The target was a PBS lyase HEAT domain protein repeat-containing protein from Virgisporangium ochraceum, or possibly one domain of it. Its site spanned helices and adjoining loops, mixing aromatic and aliphatic side chains with several aspartates.

Target sequence: MQQAIATTLGHLADPRAVGLLGRWRTHPQVQVRWSVCLALTPLAADDADALRHLVELTRDPHPPVRDWAYFGLYQTGQDTAQVRHALIAPDR

The binder was an antibody Fv with this starting sequence: VH: QVQLQETGGGLVQPGGSMKISCVTSGFGSGYITVSWVRQSPGKGLEWVAEIKIKQYSYTTYYAPSVKGRFTVSRDDSQNMVYLQMNNLRAEDTGIYYCAQTGRSTGILLYWGQGTTVTVSS VL: DIVLTQTPLTLPVSPGQRATISCRASQSLFSDFLNSLNWYQQKPGQPPKLLVHAGSVLFSGVPARFSGSGSGTDFTLTIHPVEPEDFATYYCQQSLEYPLTFGGGTKLEIK

In silico complex, binder last:
């Protein structure tokens, strides 16, 4: 359910979803967290909180979730110190 | 987003050597894992090699069909990834793509346009 | 090495219809809550483009008429309804272990 909702919110690219997606970035289910990365990606170019949530997800304990967070950062094209730091930091 | 462009393809004789290059550009280009994938007419796609980023100690991986003959390397200061191909065979003929691969997953996210390598007498 | 077998090799369909493409793996691709199976579309003269990853997750910007399903060894890519721009070759690819491997491709053709 929550994975499907996150996927749908990402397809709609509705900025009102950023709060919900941010709360789910620490969801206990891996598949929800990786769907959150995908949903945040189209939002992060224009929403600073969405970008911050993606940056935080690069530190997720699960390697594929980190990968999708990195993919989101590459796609947004946001060249900030926060994003550059996330890209060069050692993996957990 | 990252952009990838292959260069250096052409005609080479069997047993010869060739080095092809992948120029990466755009945001994040110095921090991507890169794979080489080749495609021959009628045979489809074959993953050839991969090189990880500095954070993964530049670890490399090879398909069995090329191991011992091909070497993938990178120069991050120039945003270049290289594929050195030695002892080339007719079956190495194809279009060679470089592609952004996930750091820990094998997803091939963005691909270059490809460069053609032809091994023929 | 993990072998991926795609069927059919060619699939004639008319626009508006459903296309179903199968990929069978020689061993399970499910590990650590993930199906390590990806789908790519390739049009003539172009590189492949990612459509689906993790068996069923659409990549950003991919139209909702594409869907991936299946788990373990049996995976399906479905296109419904088929649009004129969807006529292309489709490849599955496993990312569970090295060497990374692809299916042989399925060419979607106009009927």
């Amino acid at each position: 359910m929550q994975q499907a909702i996150a996927t749908t919110l990402g397809h709609l690219a509705d900025p009102r979803a950023v709060g919900l997606l941010g709360r789910w970035r620490t969801h206990p289910q891996v598949q929800v967290r990786w769907s959150v990365c995908l949903a945040l990606t189209p939002l992060a170019a224009d929403d600073a909180d969405a970008l911050r949530h993606l940056v935080e997800l690069t530190r997720d304990p699960h390697p594929p979730v980190r990968d999708w967070a990195y993919f989101g950062l590459y796609q947004t094209g946001q060249d900030t110190a926060q994003v550059r730091h996330a890209l060069i930091a050692p993996d957990r | 987003q990252v952009q990838l462009q292959e260069t250096g393809g052409g005609l080479v004789q069997p047993g010869g050597s060739m080095k092809i290059s992948c120029v990466t550009s755009g945001f994040g280009s110095g921090y991507i894992t890169v794979s080489w994938v080749r495609q021959s007419p009628g045979k489809g796609l074959e993953w050839v090699a991969e090189i990880k980023i500095k954070q993964y100690s530049y670890t490399t991986y090879y398909a069995p069909s090329v191991k011992g003959r091909f070497t993938v390397s990178r120069d991050d200061s120039q945003n270049m990834v290289y594929l050195q191909m030695n002892n080339l065979r007719a079956e190495d003929t194809g279009i060679y793509y470089c592609a952004q691969t996930g750091r820990s997953t094998g997803i091939l996210l963005y691909w270059g346009q490809g460069t053609t390598v032809t091994v023929s007498s | 090495d993990i072998v991926l077998t795609q069927t059919p090799l060619t699939l004639p369909v008319s626009p508006g219809q459903r296309a179903t493409i199968s990929c069978r793996a020689s061993q399970s691709l499910f590990s650590d809550f993930l199906n390590s199976l990806n789908w790519y579309q390739q049009k003539p003269g172009q590189p492949p483009k990612l459509l689906v990853h993790a068996g069923s997750v659409l990549f950003s910007g991919v139209p909702a008429r594409f869907s991936g399903s299946g788990s373990g060894t049996d995976f399906t890519l479905t296109i419904h309804p088929v649009e004129p721009e969807d006529f292309a070759t489709y490849y599955c690819q496993q990312s569970l272990e090295y060497p990374l491997t692809f299916g042989g491709g399925t060419k979607l053709e106009i009927k």

Residues are numbered sequentially along each chain, not by an antibody scheme. All structures and shifts in binding came from a model's predictions, and none was measured.

At the start, heavy Arg103, Ser104 and Thr105 in CDR-H3 hydrogen bonded to target Asp67. CDR-H1 lay against target Tyr74 and the stretch from Gly77 to Ile88, while CDR-H2 reached target Asp91. The light chain met target Trp34, His62, Pro64 and Trp68.

The first mutant, heavy Q100E/Y110E, was predicted to bind more weakly than the start. Heavy Glu100 rested on target Tyr74 as the glutamine had, while heavy Glu110 lost the tyrosine's faint contact with target Gln75. Placing two carboxylates near an aromatic surface may have cost more in lost hydration than it returned.

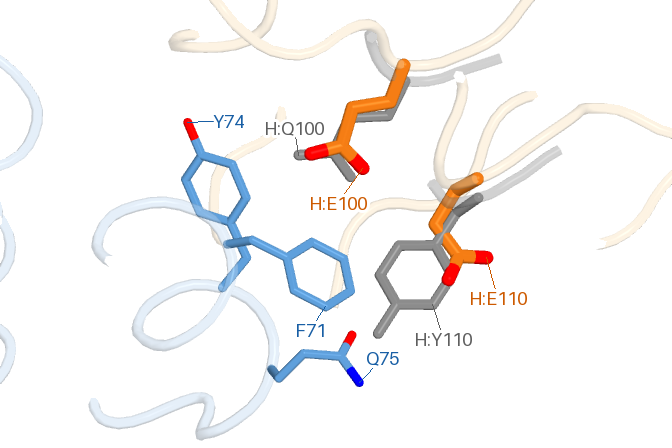
Heavy Q100E/Y110E is shown near target Phe71, Tyr74 and Gln75, with old side chains gray, new ones orange and target residues blue. The close-ups each come from a single predicted structure, whose polar contacts are dashed; a bond that most other predictions lack is treated as absent in the text.

With heavy G28F/G102T, the modelled interface improved, and this mutant became the running best. Heavy Gly28 had only grazed the target, whereas the phenylalanine lay against target Tyr74, Asp79, Val83, Arg84 and Leu87. Heavy Thr102 made firmer contact with target Asp67, although heavy Arg103 lost two hydrogen bonds. Filling a largely nonpolar patch probably helped, but the two changes were not tested separately.

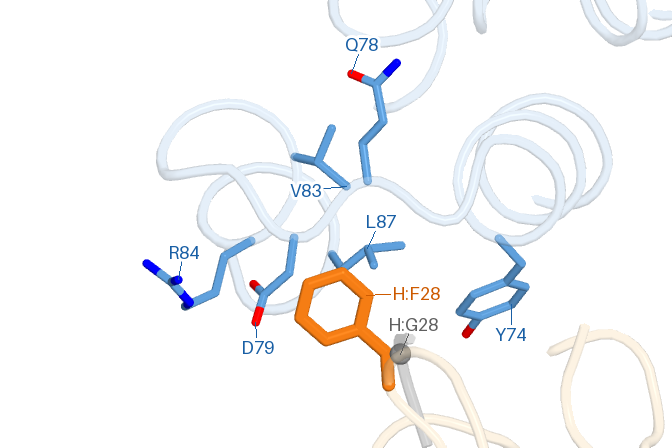
Heavy G28F is shown among target Tyr74, Asp79, Val83, Arg84 and Leu87.

Heavy Y56V/L109Y, built on that new running best, was computed to be unfavorable. Valine at heavy 56 in CDR-H2 gave up the tyrosine's hydrogen bond and packing with target Asp91. At heavy 109, leucine had touched target Trp68, and tyrosine met Phe71 instead. Either difference could have been responsible.

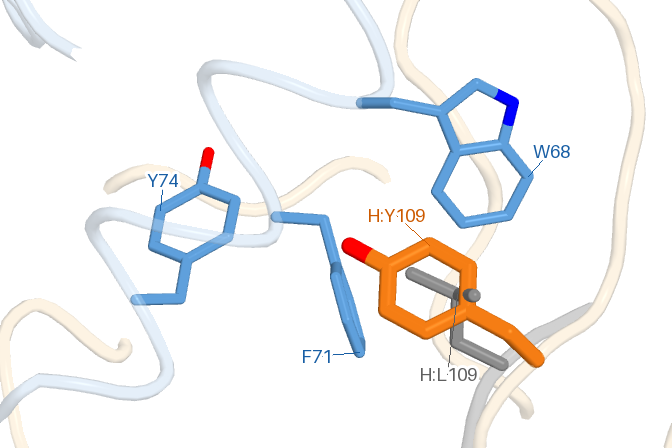
Heavy L109Y appears beside target Trp68, Phe71 and Tyr74.

The next mutant, heavy R103N/S104R, was predicted to bind far more weakly. Heavy Arg103 had lain on target Tyr70 and hydrogen bonded to Tyr74 and the Leu87 backbone, while heavy Ser104 held target Asp67 through both backbone and hydroxyl. The mutant could not be placed reliably, so disruption of that network is only a likely explanation.

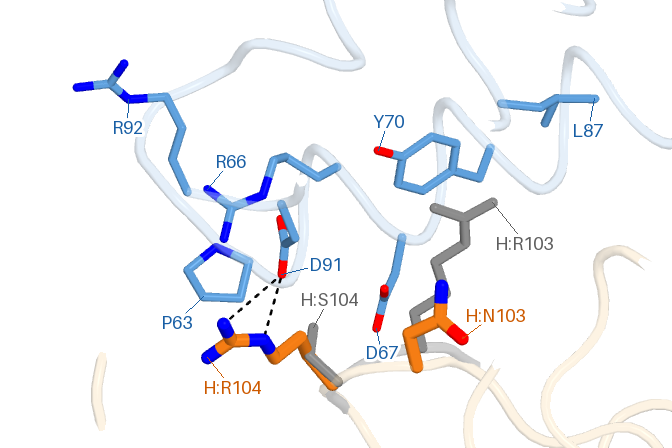
Heavy R103N/S104R is shown with target Pro63, Asp67, Tyr70 and Leu87.

Heavy Y31F with light V57T was predicted to be tolerated, with no clear gain, and the running best stayed as it was. Heavy Phe31 kept the backbone hydrogen bond to target Tyr74, which needs no side-chain hydroxyl, and touched target Leu87 as well as Ile88. Light Thr57 exchanged valine's packing on target Trp34 for a hydrogen bond. Both changes roughly preserved shape.

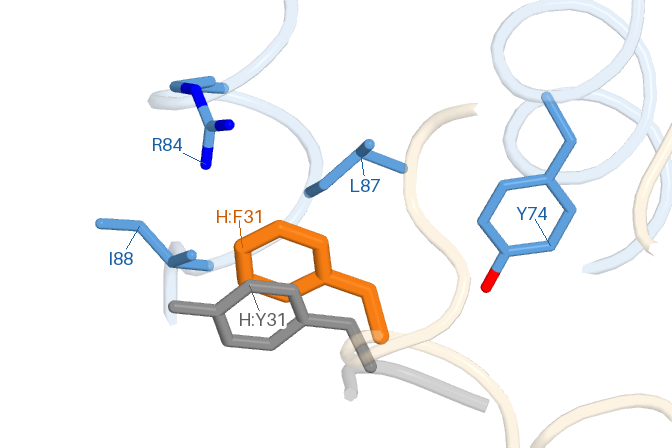
Heavy Y31F appears near target Tyr74, Leu87 and Ile88.

The modelled interface deteriorated sharply with heavy F28W/Y56Q/I107R/L109V. Heavy Trp28 kept most of the phenylalanine's contacts but lost target Asp79, and heavy Gln56 still hydrogen bonded to target Asp91. Heavy Arg107 and Val109 both stayed on target Trp68, and heavy Arg103 even gained a salt bridge to Asp91. These contacts did not explain so large a drop, though the bulkier ring or the new charge may have been costly.

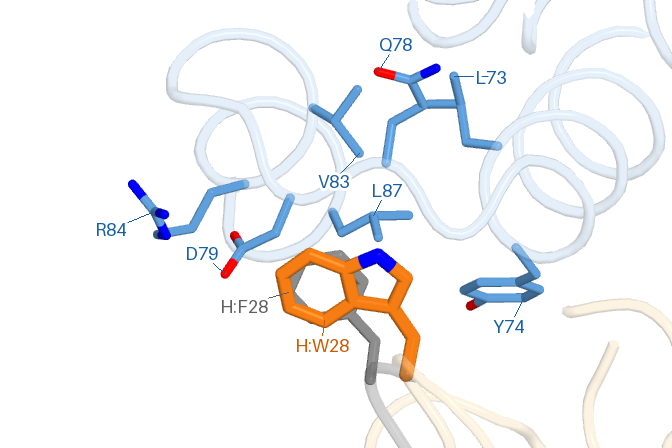
Heavy F28W is shown among target Tyr74, Asp79, Val83, Arg84 and Leu87.

Heavy R103M/S104R was predicted to be severely damaging, and no dependable binding pose emerged. Methionine keeps much of arginine's length but cannot reproduce its hydrogen bonds to target Tyr74 and Leu87. Both mutants carrying heavy S104R fared badly, suggesting that an opposite charge was no substitute for a small hydroxyl beside target Asp67. However, both also removed heavy Arg103.

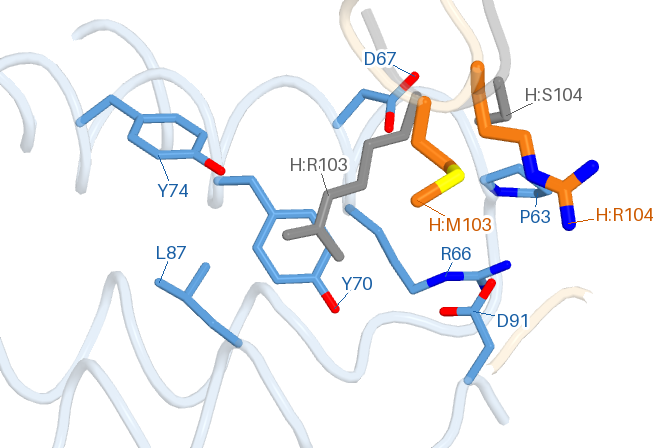
Heavy R103M/S104R appears with target Asp67, Tyr70, Tyr74 and Leu87.

Combining heavy Q55Y/R103F/Y110I with light F33N was computed to be strongly unfavorable. The new rings at heavy 55 and 103 settled against target Pro90, but the old hydrogen bonds to target Tyr74 and the backbone of Leu87 and Ile88 disappeared. Heavy Ile110 lost contact with target Phe71, and light Asn33 found no steady partner. The added packing apparently could not repay these losses.

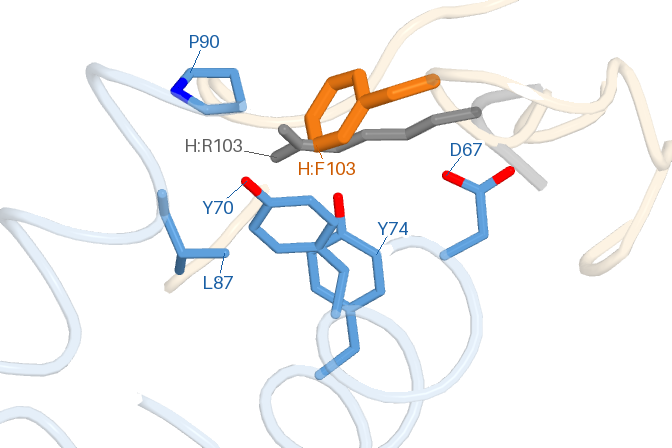
Heavy R103F is shown near target Asp67, Tyr70 and Pro90.

The mutant carrying heavy T105E and light F30K was predicted to bind more tightly and became the running best. Heavy Glu105 kept the backbone hydrogen bond to target Asp67, but lost threonine's side-chain bond and brought like charges together. Light 30 had no steady contact before or after. These local contacts did not account for the gain. The loops may have resettled, since heavy Thr102 now reached target Trp68, and light Phe33 lay against target Val30 and Gln31.

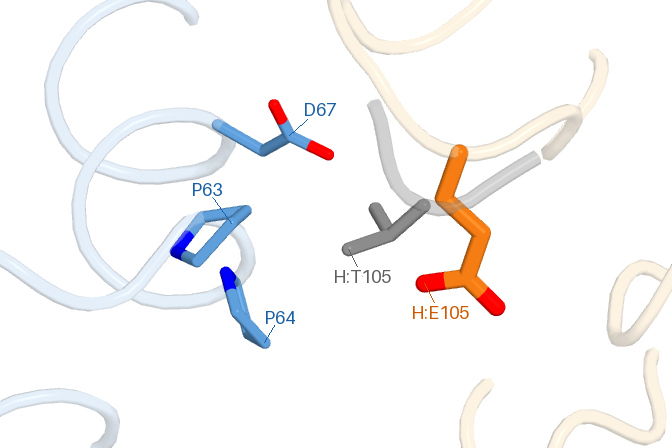
Heavy T105E appears beside target Pro63, Pro64 and Asp67.

Heavy F27V/F28L/L109I/Y110F made the modelled interface deteriorate greatly. Heavy Val27 no longer reached target Tyr74 or Val83, heavy Leu28 traded target Arg84 for Val83, and heavy Ile109 lost target Trp68. Lacking a hydroxyl, heavy Phe110 touched target Gln75 without the former hydrogen bond. Each change kept a hydrophobic side chain, but several small losses of fit probably added up.

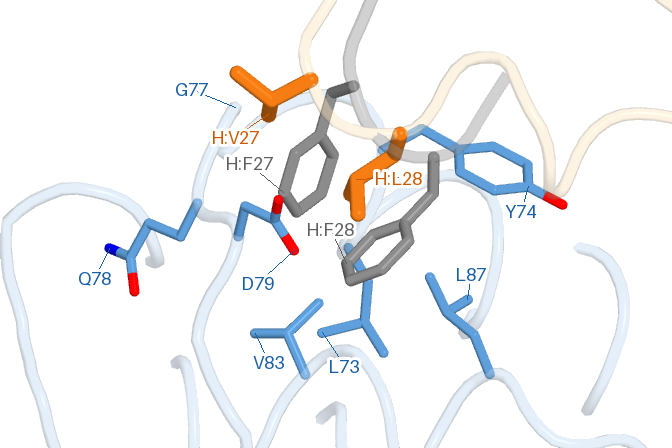
Heavy F27V/F28L is shown with target Tyr74, Gly77, Asp79, Val83 and Leu87.

Weaker binding was predicted for heavy F28G/E105Y. Returning heavy 28 to glycine removed the ring's packing and left only a glancing contact with target Tyr74. Heavy Tyr105 removed the like-charge pairing with target Asp67, kept the backbone bond and lay on target Pro63 and Pro64. That the mutant still fell behind supports, without proving, a role for heavy Phe28.

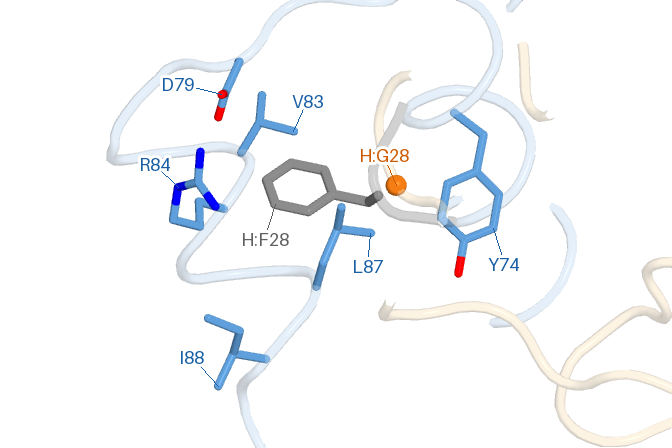
Heavy F28G appears among target Tyr74, Asp79, Arg84 and Leu87.

Heavy Y56D/S57G with light S31Y/V57T was computed to be favorable, and all four changes entered the running best. Light Tyr31 reached target Pro64, where serine had made no steady contact, and light Thr57 stayed on target Trp34. The two heavy changes hardly touched the target, yet heavy Arg103 gained hydrogen bonds to target Tyr70 and the Ala89 backbone, plus contact with Asp91. The new ring or a rearranged CDR-H2 may have helped, whereas light V57T had earlier been part of a neutral mutant.

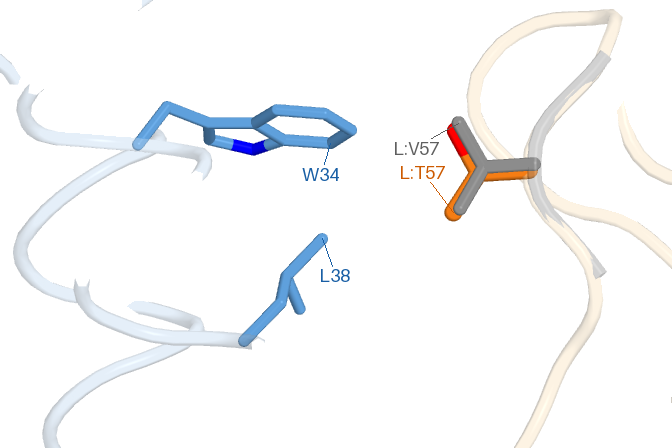
Light V57T is shown beside target Trp34 and Leu38.

Heavy I32L/Q100F/R103Y with light D32L was predicted to be highly damaging, leaving the binder's position uncertain. Heavy Ile32 had rested on target Tyr74, which heavy Gln100 only brushed. The mutant also removed heavy Arg103, with its bonds to target Tyr70, Leu87 and Ala89, and light Asp32, which bonded to target His62. Losing polar anchors on both chains was a plausible cause.

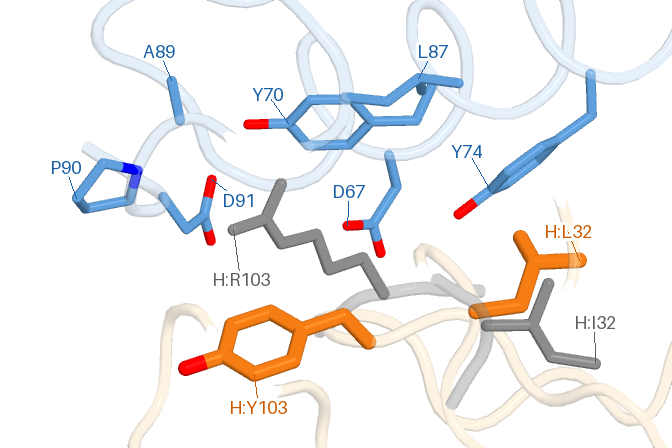
Heavy I32L/R103Y, laid onto the earlier design's pose, appears near target Tyr70, Tyr74, Leu87 and Ala89.

Heavy F28K/I32L/D56E/T102K was predicted to bind much more weakly and gave no trustworthy pose. Lysines replaced heavy Phe28, which had covered the patch around target Val83 and Leu87, and heavy Thr102, which had sat against target Asp67 and Trp68. Despite the nearby aspartates, long charged side chains may have suited these packed positions poorly. The other two changes could also have contributed.

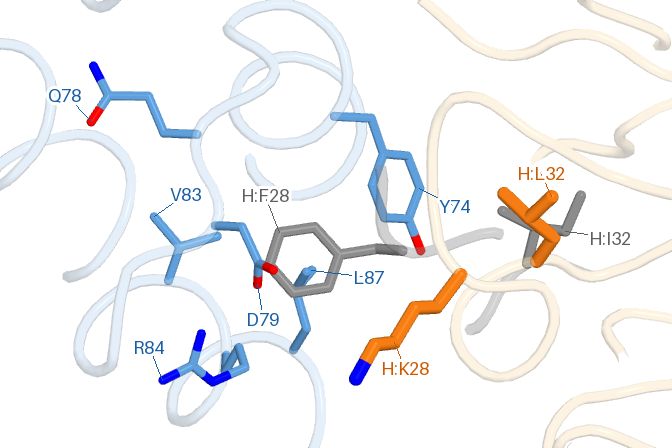
Heavy F28K/I32L is shown with target Tyr74, Asp79, Val83 and Leu87.

For heavy F27I with light L34D/A54L/F59L, the modelled interface deteriorated severely, and the new contacts could not be assigned. Previously, heavy Phe27 had touched target Gly77 and Asp79, light Leu34 and Ala54 had met target Trp34, and light Phe59 had lain on target Trp68 and Phe71. Adding charge and bulk beside one tryptophan while withdrawing a ring from the other probably spoiled the fit.

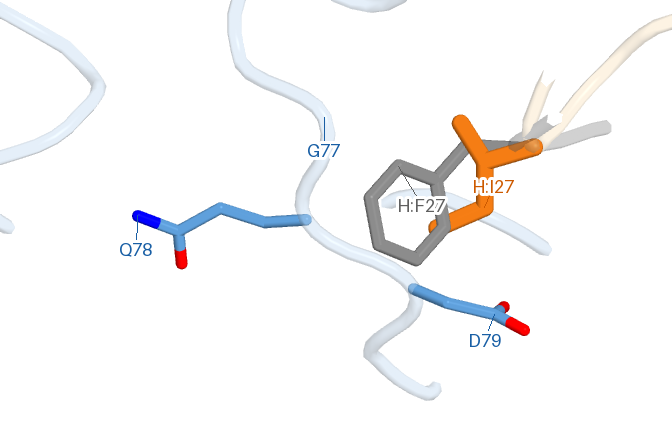
Heavy F27I appears beside target Gly77, Gln78 and Asp79.

Heavy L109G/Y110D was computed to be very unfavorable. Heavy Leu109 had bridged target Trp68 and Phe71, whereas glycine scarcely reached Phe71. Heavy Asp110 lost both the tyrosine's packing on target Phe71 and its hydrogen bond to Gln75. Uncovering this aromatic surface likely outweighed the contacts gained elsewhere.

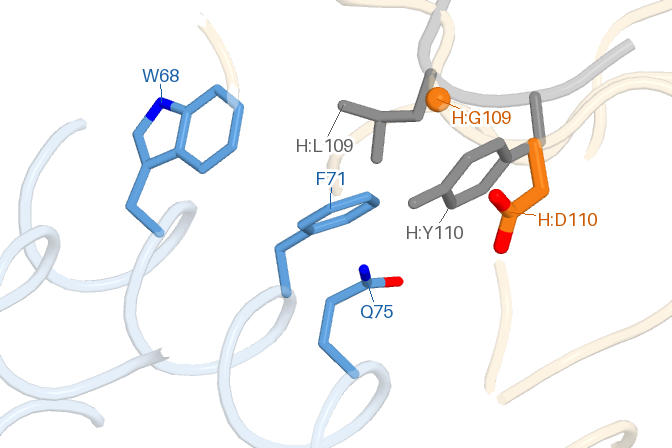
Heavy L109G/Y110D is shown near target Trp68, Phe71 and Gln75.

Far weaker binding was predicted for heavy I53F with light F33T. Heavy 53 only skimmed target Leu87 in either form. Light Phe33, however, had covered target Val30, Gln31 and Trp34, and threonine held none of them. Light Tyr31 also left target Pro64, and heavy Thr102 and Ile107 left target Trp68. The missing ring was the more visible cause, although added bulk at heavy 53 could have disturbed the loops.

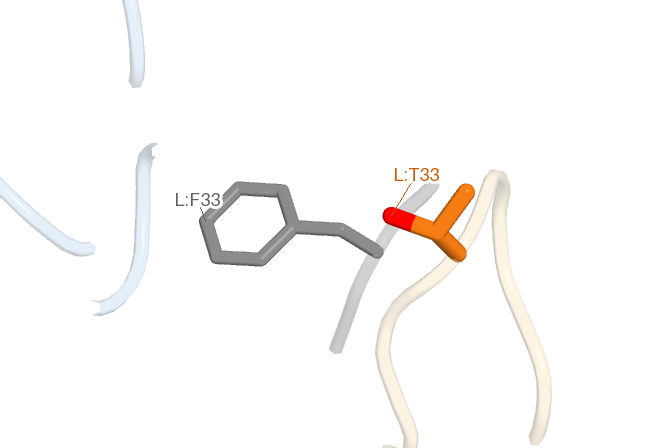
Light F33T is shown with the old binder laid onto the new pose and no target residue close enough to draw.

Heavy F27S with light T57I was predicted to be damaging. Heavy Ser27 gained a hydrogen bond to the backbone of target Gly77 but lost the ring's contact with Asp79. Light Ile57 rested on target Trp34, as valine and threonine had. The new bond may have been a poor exchange for aromatic packing, though a cost from the larger isoleucine could not be excluded.

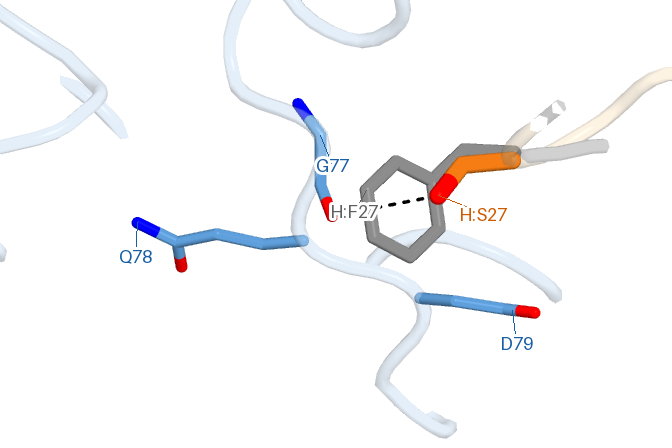
Heavy F27S appears with target Gly77, Gln78 and Asp79.

The best design overall carried heavy G28F/Y56D/S57G/G102T/T105E and light F30K/S31Y/V57T. It was predicted to bind far more tightly than the start, and its interface was modelled with confidence.

Final sequence: VH: QVQLQETGGGLVQPGGSMKISCVTSGFFSGYITVSWVRQSPGKGLEWVAEIKIKQDGYTTYYAPSVKGRFTVSRDDSQNMVYLQMNNLRAEDTGIYYCAQTTRSEGILLYWGQGTTVTVSS VL: DIVLTQTPLTLPVSPGQRATISCRASQSLKYDFLNSLNWYQQKPGQPPKLLVHAGSTLFSGVPARFSGSGSGTDFTLTIHPVEPEDFATYYCQQSLEYPLTFGGGTKLEIK

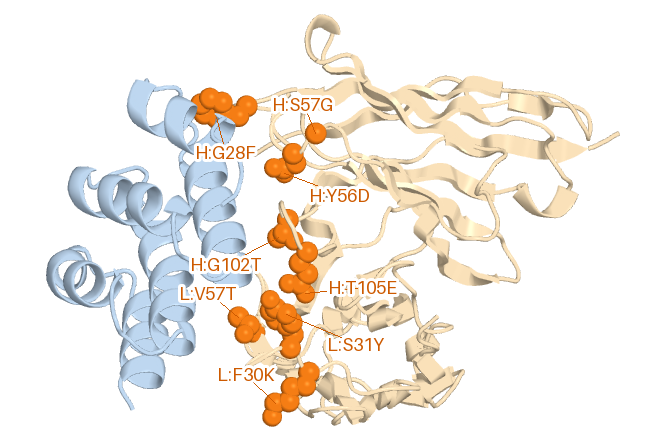
The final complex is shown with the target pale blue, the binder pale orange and side chains that differ from the start as orange spheres.

For this target, the predictions favored broad nonpolar coverage around a hydrogen-bonded center, although changes always came in groups and individual roles remain inferences. Coverage came from phenylalanines at heavy 27 and 28, along the stretch from target Tyr74 to Leu87, and from heavy Ile107, Leu109 and Tyr110 with light Phe59, over target Trp68 and Phe71. Rings at light 31 and 33, together with light Leu34, covered target Pro64 and Trp34. At the center, the favored designs had a compact threonine at heavy 102, a serine at heavy 104 bonding to target Asp67, and an arginine at heavy 103 reaching target Tyr70 and nearby backbone.

The predictions left room for tyrosine or phenylalanine at heavy 31, valine or threonine at light 57, and even glutamate at heavy 105, whose backbone supplied the bond. They disfavored mutants that replaced heavy Arg103 or Ser104, shrank the contacting rings at heavy 27, 28 and 110 or light 33, or put charges in place of the side chains covering the target's aromatic surface.